The target is the antitoxin SocA-like Panacea domain-containing protein from Anaerobiospirillum.

Target sequence: MREIFFSSSKVLTYIIKRCYLKGYHINQAKAQRLLYCSYGSIMALFDMRLTDERPITWEAGPIFPRALFDHMHHQLNFTDQQNPLEQRMYPPAIIYVINQTVDNFACMPASELNQFLTAPGTPWFIESSQGENLGVIMGDELIRQYFLQNVVNPNAYNGPSMEISISGVNGNSNTWA

Starting antibody Fv: VH: EVKLVESEGGLVQPGSSMKFSCTASGFTFSKYYMAWVRQVPGKGLEWVANINHDGSYTDYLDSLKSRFIISRDNAKNILYLQMSSLKSEDTATYYCARNVLPNLFQYWGQGTTLTVSS VL: DIVMTQSQKFMSTSVGDRVSVTCKASQNIYSFLAWYQQKPGQSPKALIYSASRRFSGVPDRFTGSGSGTDFTLTINNVQSEDLAYFCQQYLSSPATFGGGTKLEIK

Folding the sequences together gives this model.
Amino acid sequence: MREIFFSSSKVLTYIIKRCYLKGYHINQAKAQRLLYCSYGSIMALFDMRLTDERPITWEAGPIFPRALFDHMHHQLNFTDQQNPLEQRMYPPAIIYVINQTVDNFACMPASELNQFLTAPGTPWFIESSQGENLGVIMGDELIRQYFLQNVVNPNAYNGPSMEISISGVNGNSNTWA
Amino acid sequence: EVKLVESEGGLVQPGSSMKFSCTASGFTFSKYYMAWVRQVPGKGLEWVANINHDGSYTDYLDSLKSRFIISRDNAKNILYLQMSSLKSEDTATYYCARNVLPNLFQYWGQGTTLTVSS
Amino acid sequence: DIVMTQSQKFMSTSVGDRVSVTCKASQNIYSFLAWYQQKPGQSPKALIYSASRRFSGVPDRFTGSGSGTDFTLTINNVQSEDLAYFCQQYLSSPATFGGGTKLEIK
Repeated sequence: MREIFFSSSKVLTYIIKRCYLKGYHINQAKAQRLLYCSYGSIMALFDMRLTDERPITWEAGPIFPRALFDHMHHQLNFTDQQNPLEQRMYPPAIIYVINQTVDNFACMPASELNQFLTAPGTPWFIESSQGENLGVIMGDELIRQYFLQNVVNPNAYNGPSMEISISGVNGNSNTWA
Repeated sequence: EVKLVESEGGLVQPGSSMKFSCTASGFTFSKYYMAWVRQVPGKGLEWVANINHDGSYTDYLDSLKSRFIISRDNAKNILYLQMSSLKSEDTATYYCARNVLPNLFQYWGQGTTLTVSS
Repeated sequence: DIVMTQSQKFMSTSVGDRVSVTCKASQNIYSFLAWYQQKPGQSPKALIYSASRRFSGVPDRFTGSGSGTDFTLTINNVQSEDLAYFCQQYLSSPATFGGGTKLEIK
């Protein structure tokens, strides 16, 4: 089931809060990269689309346009106690993967992370036609395969079961956002 | 080559309805946000509406959202603008645009002129 | 809404000149500014994004500068087909445009 989405801005808010909590340096570009890495990792591990918008190609790498502009307009609510990602009724596996992704990537130098996500063979490189085209919706299957091959190993996954996480959703709507 | 061609414009009376189409070629239409932007004579450019790649998200200039509907047919590579309850201030040249960001317009069509006059 | 102001509606110039077109935003838009060119009888053409970056295929005689609220498009070697220029902010919806600056070629 790939129809369960979170608000991209609420996921981004959660990621930024974790970076503050853990002492990771964060800026708008890096926040977008961490959101993309979380998106791809969840797609690869669970065949699930994390956010209510898809990433597009931009000149420094993948971005989520609504989340980016909400961040730039100071519309992210860092005190929102009703953010589903901070509630017990969300799938624990989703939070586990986001946390691991942030912890694994946030300490990388920005240049190294950018190179990793835009190098030849990456979804960004392919979808942008080697950087020639910006604003292209990045394909979920291409992202899923790249993250399966280069980022996550489902056979080594030791986090919470997604079956238990799914039980809190009626199975046919995006009511979480 | 990216190409955007708007349908023929016209002269209509206030209160009328009109629908523009924009035929796209030279790119994978279903992978891009699209927009309508109009140019009001003597005033300038004004954004009208955006639509995401599959039509699940639309955004409109607040003053127009009750009267204008943006839509797309990805099977035919056509963008649409349905306009109703037309007013004289809707007189403009209407451009179809391919976005590079939701609010940033990289490629523009040739334009089509709507005149609303009694 | 963010208001974009181009205070000079007309500027006189000659082929080969260097001219600067200015644009002012009503609030900080960082570098989320684009410039468009419109020739007579033609649709707008995108020139600059991110205040200073040229779109592919745009000649280097067009340069953008500025950040925050004050922006400039510098046009070197003005040509007879250079007529009107518009700035546009893309930080927030609704997207808003300046009123335009038309070059009068002598």

All structures and binding effects here are computed rather than measured, and may be mistaken.

The first candidate carries H:P102E (H: and L: mark the antibody's heavy and light chains, with every chain numbered sequentially). H:Pro102, in CDR-H3, rests against target Pro65. In the prediction, the substitution seems to diminish affinity greatly. The glutamate cannot be placed reliably, but losing a rigid ring and bringing charge to a nonpolar contact are plausible causes. The starting design remains the baseline.

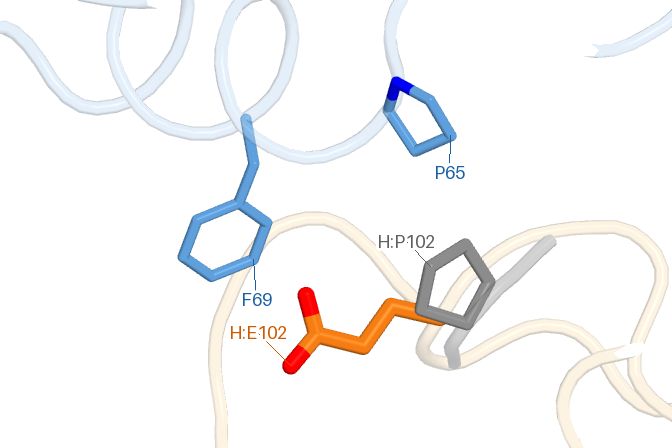
H:P102E beside target Pro65 and Phe69, with the old side chain gray, the new one orange and target residues blue. The close-ups each come from a single predicted structure, whose polar contacts are dashed; the text follows the consensus of the predictions, so the two can differ.

In CDR-H2, H:His53 hydrogen-bonds to target Arg54 and lies against target Ile137. When it comes to H:H53K, predicted binding gets much worse, and the histidine stays. No dependable pose emerges, though repulsion between lysine and Arg54 is a reasonable guess.

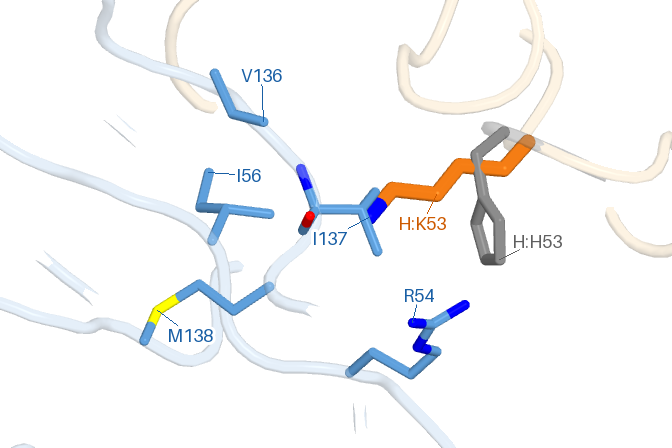
H:H53K laid onto the baseline's pose, near target Arg54 and Ile137.

H:H53D replaces the same histidine beside target Arg54 and Ile137. Should it be made, recognition of the target is expected to improve. Aspartate forms a salt bridge with Arg54 and retains the Ile137 contact. Complementary charge probably outweighs a loss elsewhere, the backbone hydrogen bond from L:Leu91 to target His73. This candidate becomes the baseline.

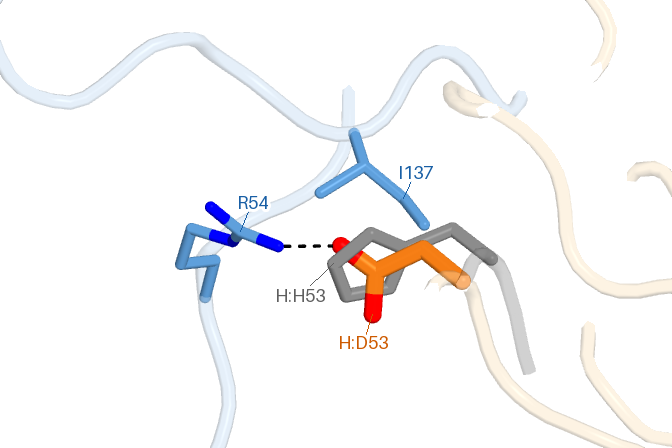
H:H53D with target Arg54 and Ile137.

Next comes H:L104Y + L:F32N + L:R53K. H:Leu104 grazes target Trp58, L:Phe32 meets target Phe69 and Met72, and L:Arg53 forms a salt bridge with target Glu59. In this variant, modelled recognition is poorer than in the baseline, so it is dropped. Lysine preserves the bridge, but tyrosine finds no stable contact and asparagine only brushes Met72. Lost hydrophobic packing may contribute, although no single substitution can be blamed.

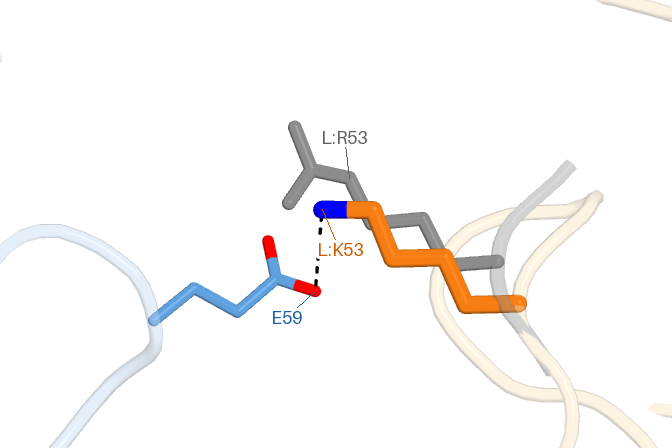
L:R53K with target Glu59.

H:L101I alters a CDR-H3 leucine that sits against target Trp58 and Phe69. It seems to diminish predicted affinity sharply and is discarded. The resulting pose is uncertain. Isoleucine is similarly hydrophobic, so its branching next to the backbone may be what suits this loop poorly.

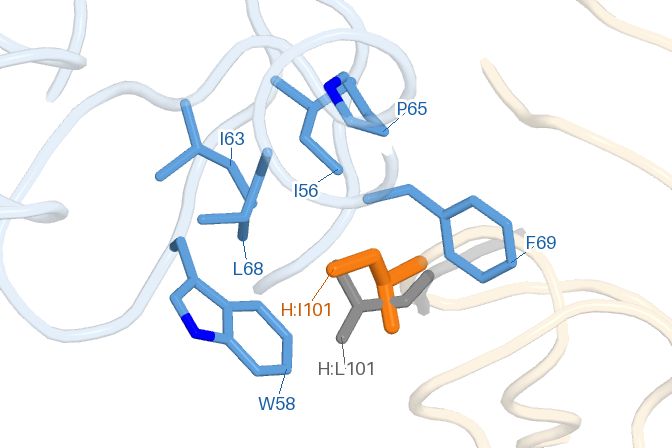
H:L101I among target Trp58, Pro65 and Phe69.

H:D53I + L:Y30R + L:S92T replaces the aspartate that engages target Arg54 and Ile137, a tyrosine touching target Met72 and a serine touching target His73. With this combination, computed binding gets far worse, and the baseline stands. None of the new residues can be positioned with confidence. Isoleucine cannot form the Arg54 salt bridge, a likely cost, but the light-chain substitutions could matter too.

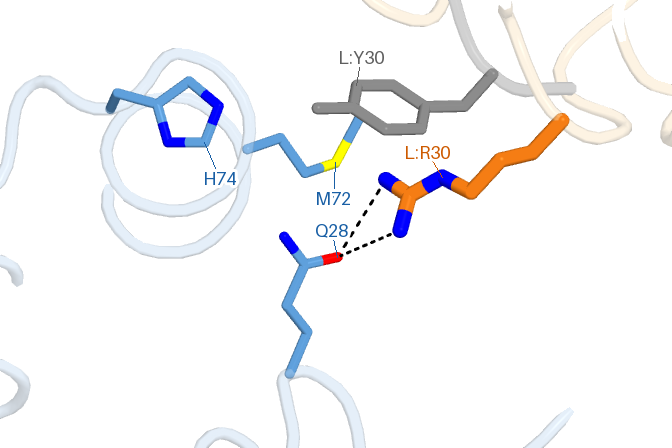
L:Y30R near target Gln28, Met72 and His74.

H:L101W returns to the leucine on target Trp58 and Phe69. Should it be made, recognition is predicted to continue essentially unaltered. Tryptophan spreads across target Ile56, Trp58, Ile63, Pro65 and Leu68. Meanwhile, the light chain's contact with Phe69 passes from L:Phe32 to L:Leu91, and L:Tyr30 takes over from L:Ser92 at target His73. There is apparently room for a large ring, but broader contact brings no net gain, so leucine stays.

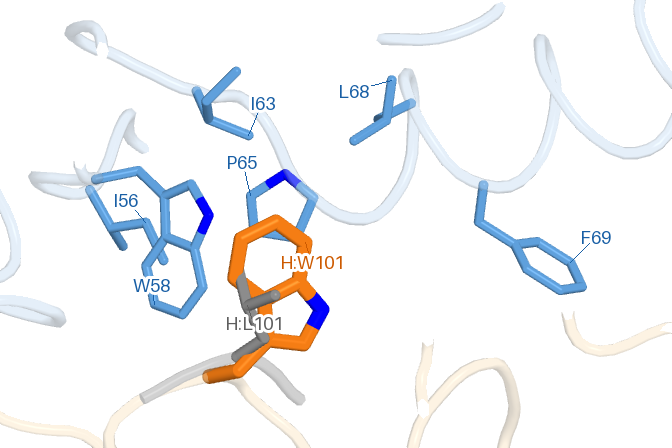
H:L101W among target Ile56, Trp58, Ile63, Pro65, Leu68 and Phe69.

In CDR-L3, L:Leu91 leans on target Met72 and His73. In the L:L91Y variant, predicted recognition is greatly improved over the baseline. Tyrosine lies against His73 and restores the backbone hydrogen bond to it, while L:Tyr30 lets go of Met72 and L:Ser92 of His73. The aromatic ring may seat the loop more favorably against this helix. The substitution is carried forward.

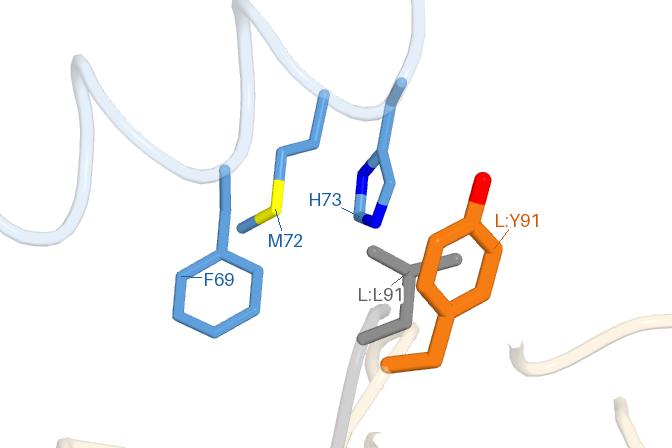
L:L91Y with target Phe69, Met72 and His73.

H:L104N changes the CDR-H3 leucine that only skims target Trp58. It seems to diminish computed affinity severely and is not kept. No trustworthy pose results, and so faint an original contact does not explain the loss. Perhaps leucine supports the loop's shape in a way that polar asparagine cannot.

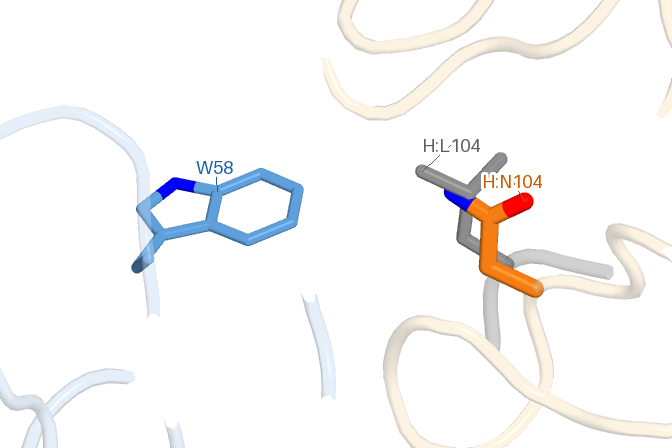
H:L104N near target Trp58.

In CDR-H2, H:Asp54 makes its own salt bridge with target Arg54. Now, when it comes to H:D54Q, predicted binding stays about where it was. Glutamine scarcely reaches the arginine, and H:Tyr57 loses contact with target Arg66. This bridge looks dispensable, possibly because H:Asp53 already pairs with Arg54. The baseline is unchanged.

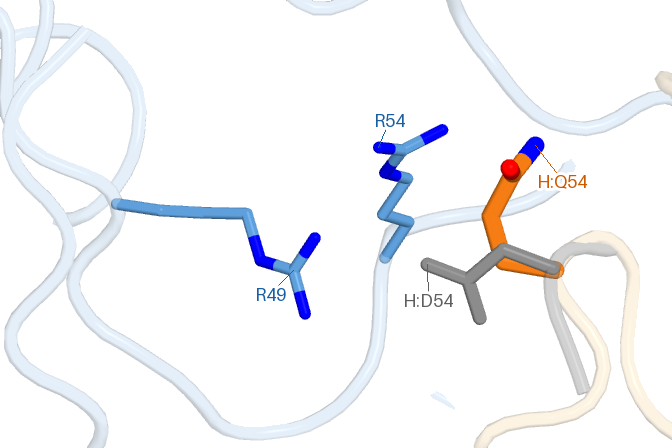
H:D54Q with target Arg49 and Arg54.

H:L104V puts a smaller hydrophobic residue in place of the leucine at the edge of target Trp58. Should it be made, recognition is expected to deteriorate markedly, so leucine remains. Valine has no lasting target contact. Taken with the asparagine result, this suggests that leucine's length and shape matter, and that hydrophobicity alone is insufficient.

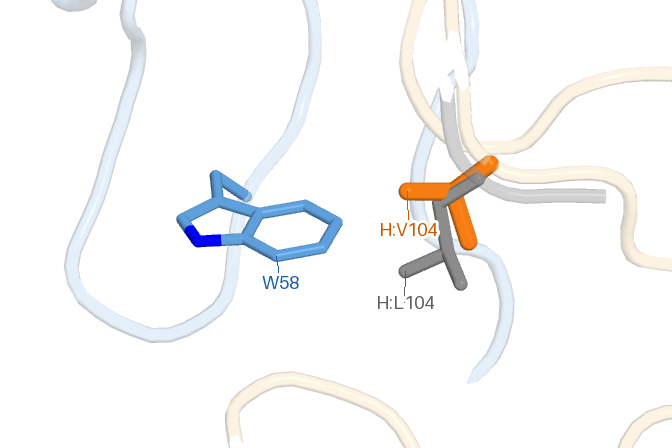
H:L104V near target Trp58.

H:Y32F + H:D54Q + L:F32M alters a CDR-H1 tyrosine lying on target Gly135 and Val136, an aspartate paired with target Arg54, and the CDR-L1 phenylalanine on target Phe69 and Met72. In this variant, modelled recognition is improved, making it the new baseline. H:Phe32 and L:Met32 keep their predecessors' partners, while H:Gln54 gives up the salt bridge, so the contacts do not explain the gain. H:D54Q was neutral alone, which points toward the other substitutions or the combination, without singling one out.

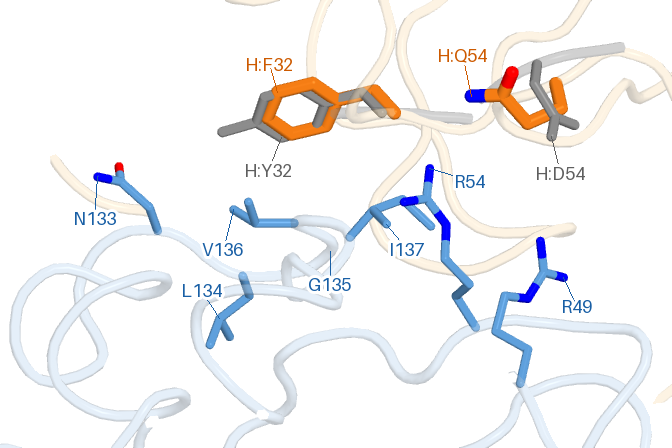
H:Y32F + H:D54Q with target Arg54, Gly135 and Val136.

L:R53Q replaces the CDR-L2 arginine that pairs with target Glu59. It seems to leave predicted affinity roughly intact. Glutamine makes only glancing contact with Glu59, suggesting that the salt bridge adds little overall, as often happens when water competes for charged groups. The baseline keeps its arginine.

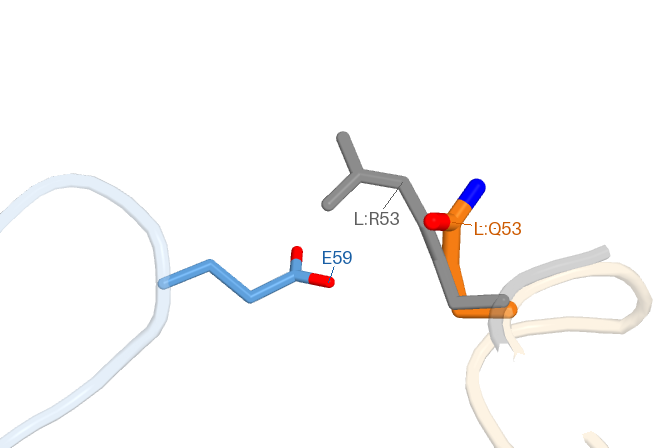
L:R53Q with target Glu59.

In H:K31R + H:L104T + L:R53P, the outgoing CDR-H1 lysine forms a salt bridge with target Glu127, touches target Val136 and shares a backbone hydrogen bond with target Ile137. The leucine brushes target Trp58, and the light-chain arginine pairs with target Glu59. Here predicted binding gets much worse, and the candidate is rejected. H:Arg31 retains the bridge and backbone bond and adds contact with Ile137, but approaches the positive target Arg54. Threonine has no consistent contact, and proline hardly meets Glu59. Any of these could contribute, though earlier results make the loss of H:Leu104 a strong suspect.

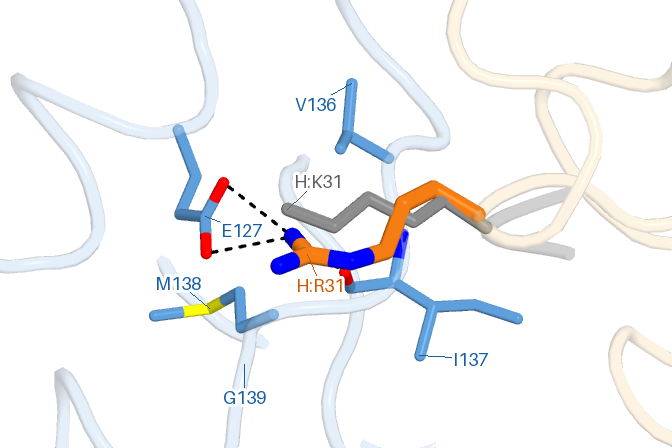
H:K31R with target Glu127, Val136 and Ile137.

The best design overall carries H:Y32F + H:H53D + H:D54Q + L:F32M + L:L91Y. It has a confidently modelled interface and is predicted to bind far better than the start.

Final sequence: VH: EVKLVESEGGLVQPGSSMKFSCTASGFTFSKFYMAWVRQVPGKGLEWVANINDQGSYTDYLDSLKSRFIISRDNAKNILYLQMSSLKSEDTATYYCARNVLPNLFQYWGQGTTLTVSS VL: DIVMTQSQKFMSTSVGDRVSVTCKASQNIYSMLAWYQQKPGQSPKALIYSASRRFSGVPDRFTGSGSGTDFTLTINNVQSEDLAYFCQQYYSSPATFGGGTKLEIK

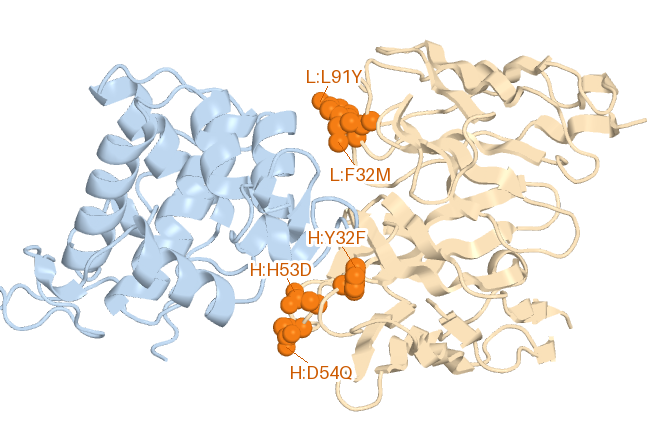
The final complex, with the target pale blue, the binder pale orange and side chains that differ from the start as orange spheres.

Against this target, the predictions most clearly favor an acidic H:Asp53 facing target Arg54 and an aromatic L:Tyr91 against target His73. They also favor nonpolar packing: H:Phe32 on target Gly135 and Val136, L:Met32 on target Phe69 and Met72, H:Val100 and H:Leu101 on target Trp58, and H:Pro102 on target Pro65. The modelled interface further includes H:Lys31 pairing with target Glu127, H:Tyr33 on target Ile137, and L:Tyr49 at target Trp58, Glu59 and Leu134, though none is tested alone.

The predictions tolerate glutamine in place of H:Asp54 or L:Arg53, and tryptophan in place of H:Leu101. They disfavor lysine at H:53, isoleucine at H:101 and glutamate at H:102. They also argue for keeping H:Leu104, since every candidate that replaces it fares worse despite its minimal contact with the target.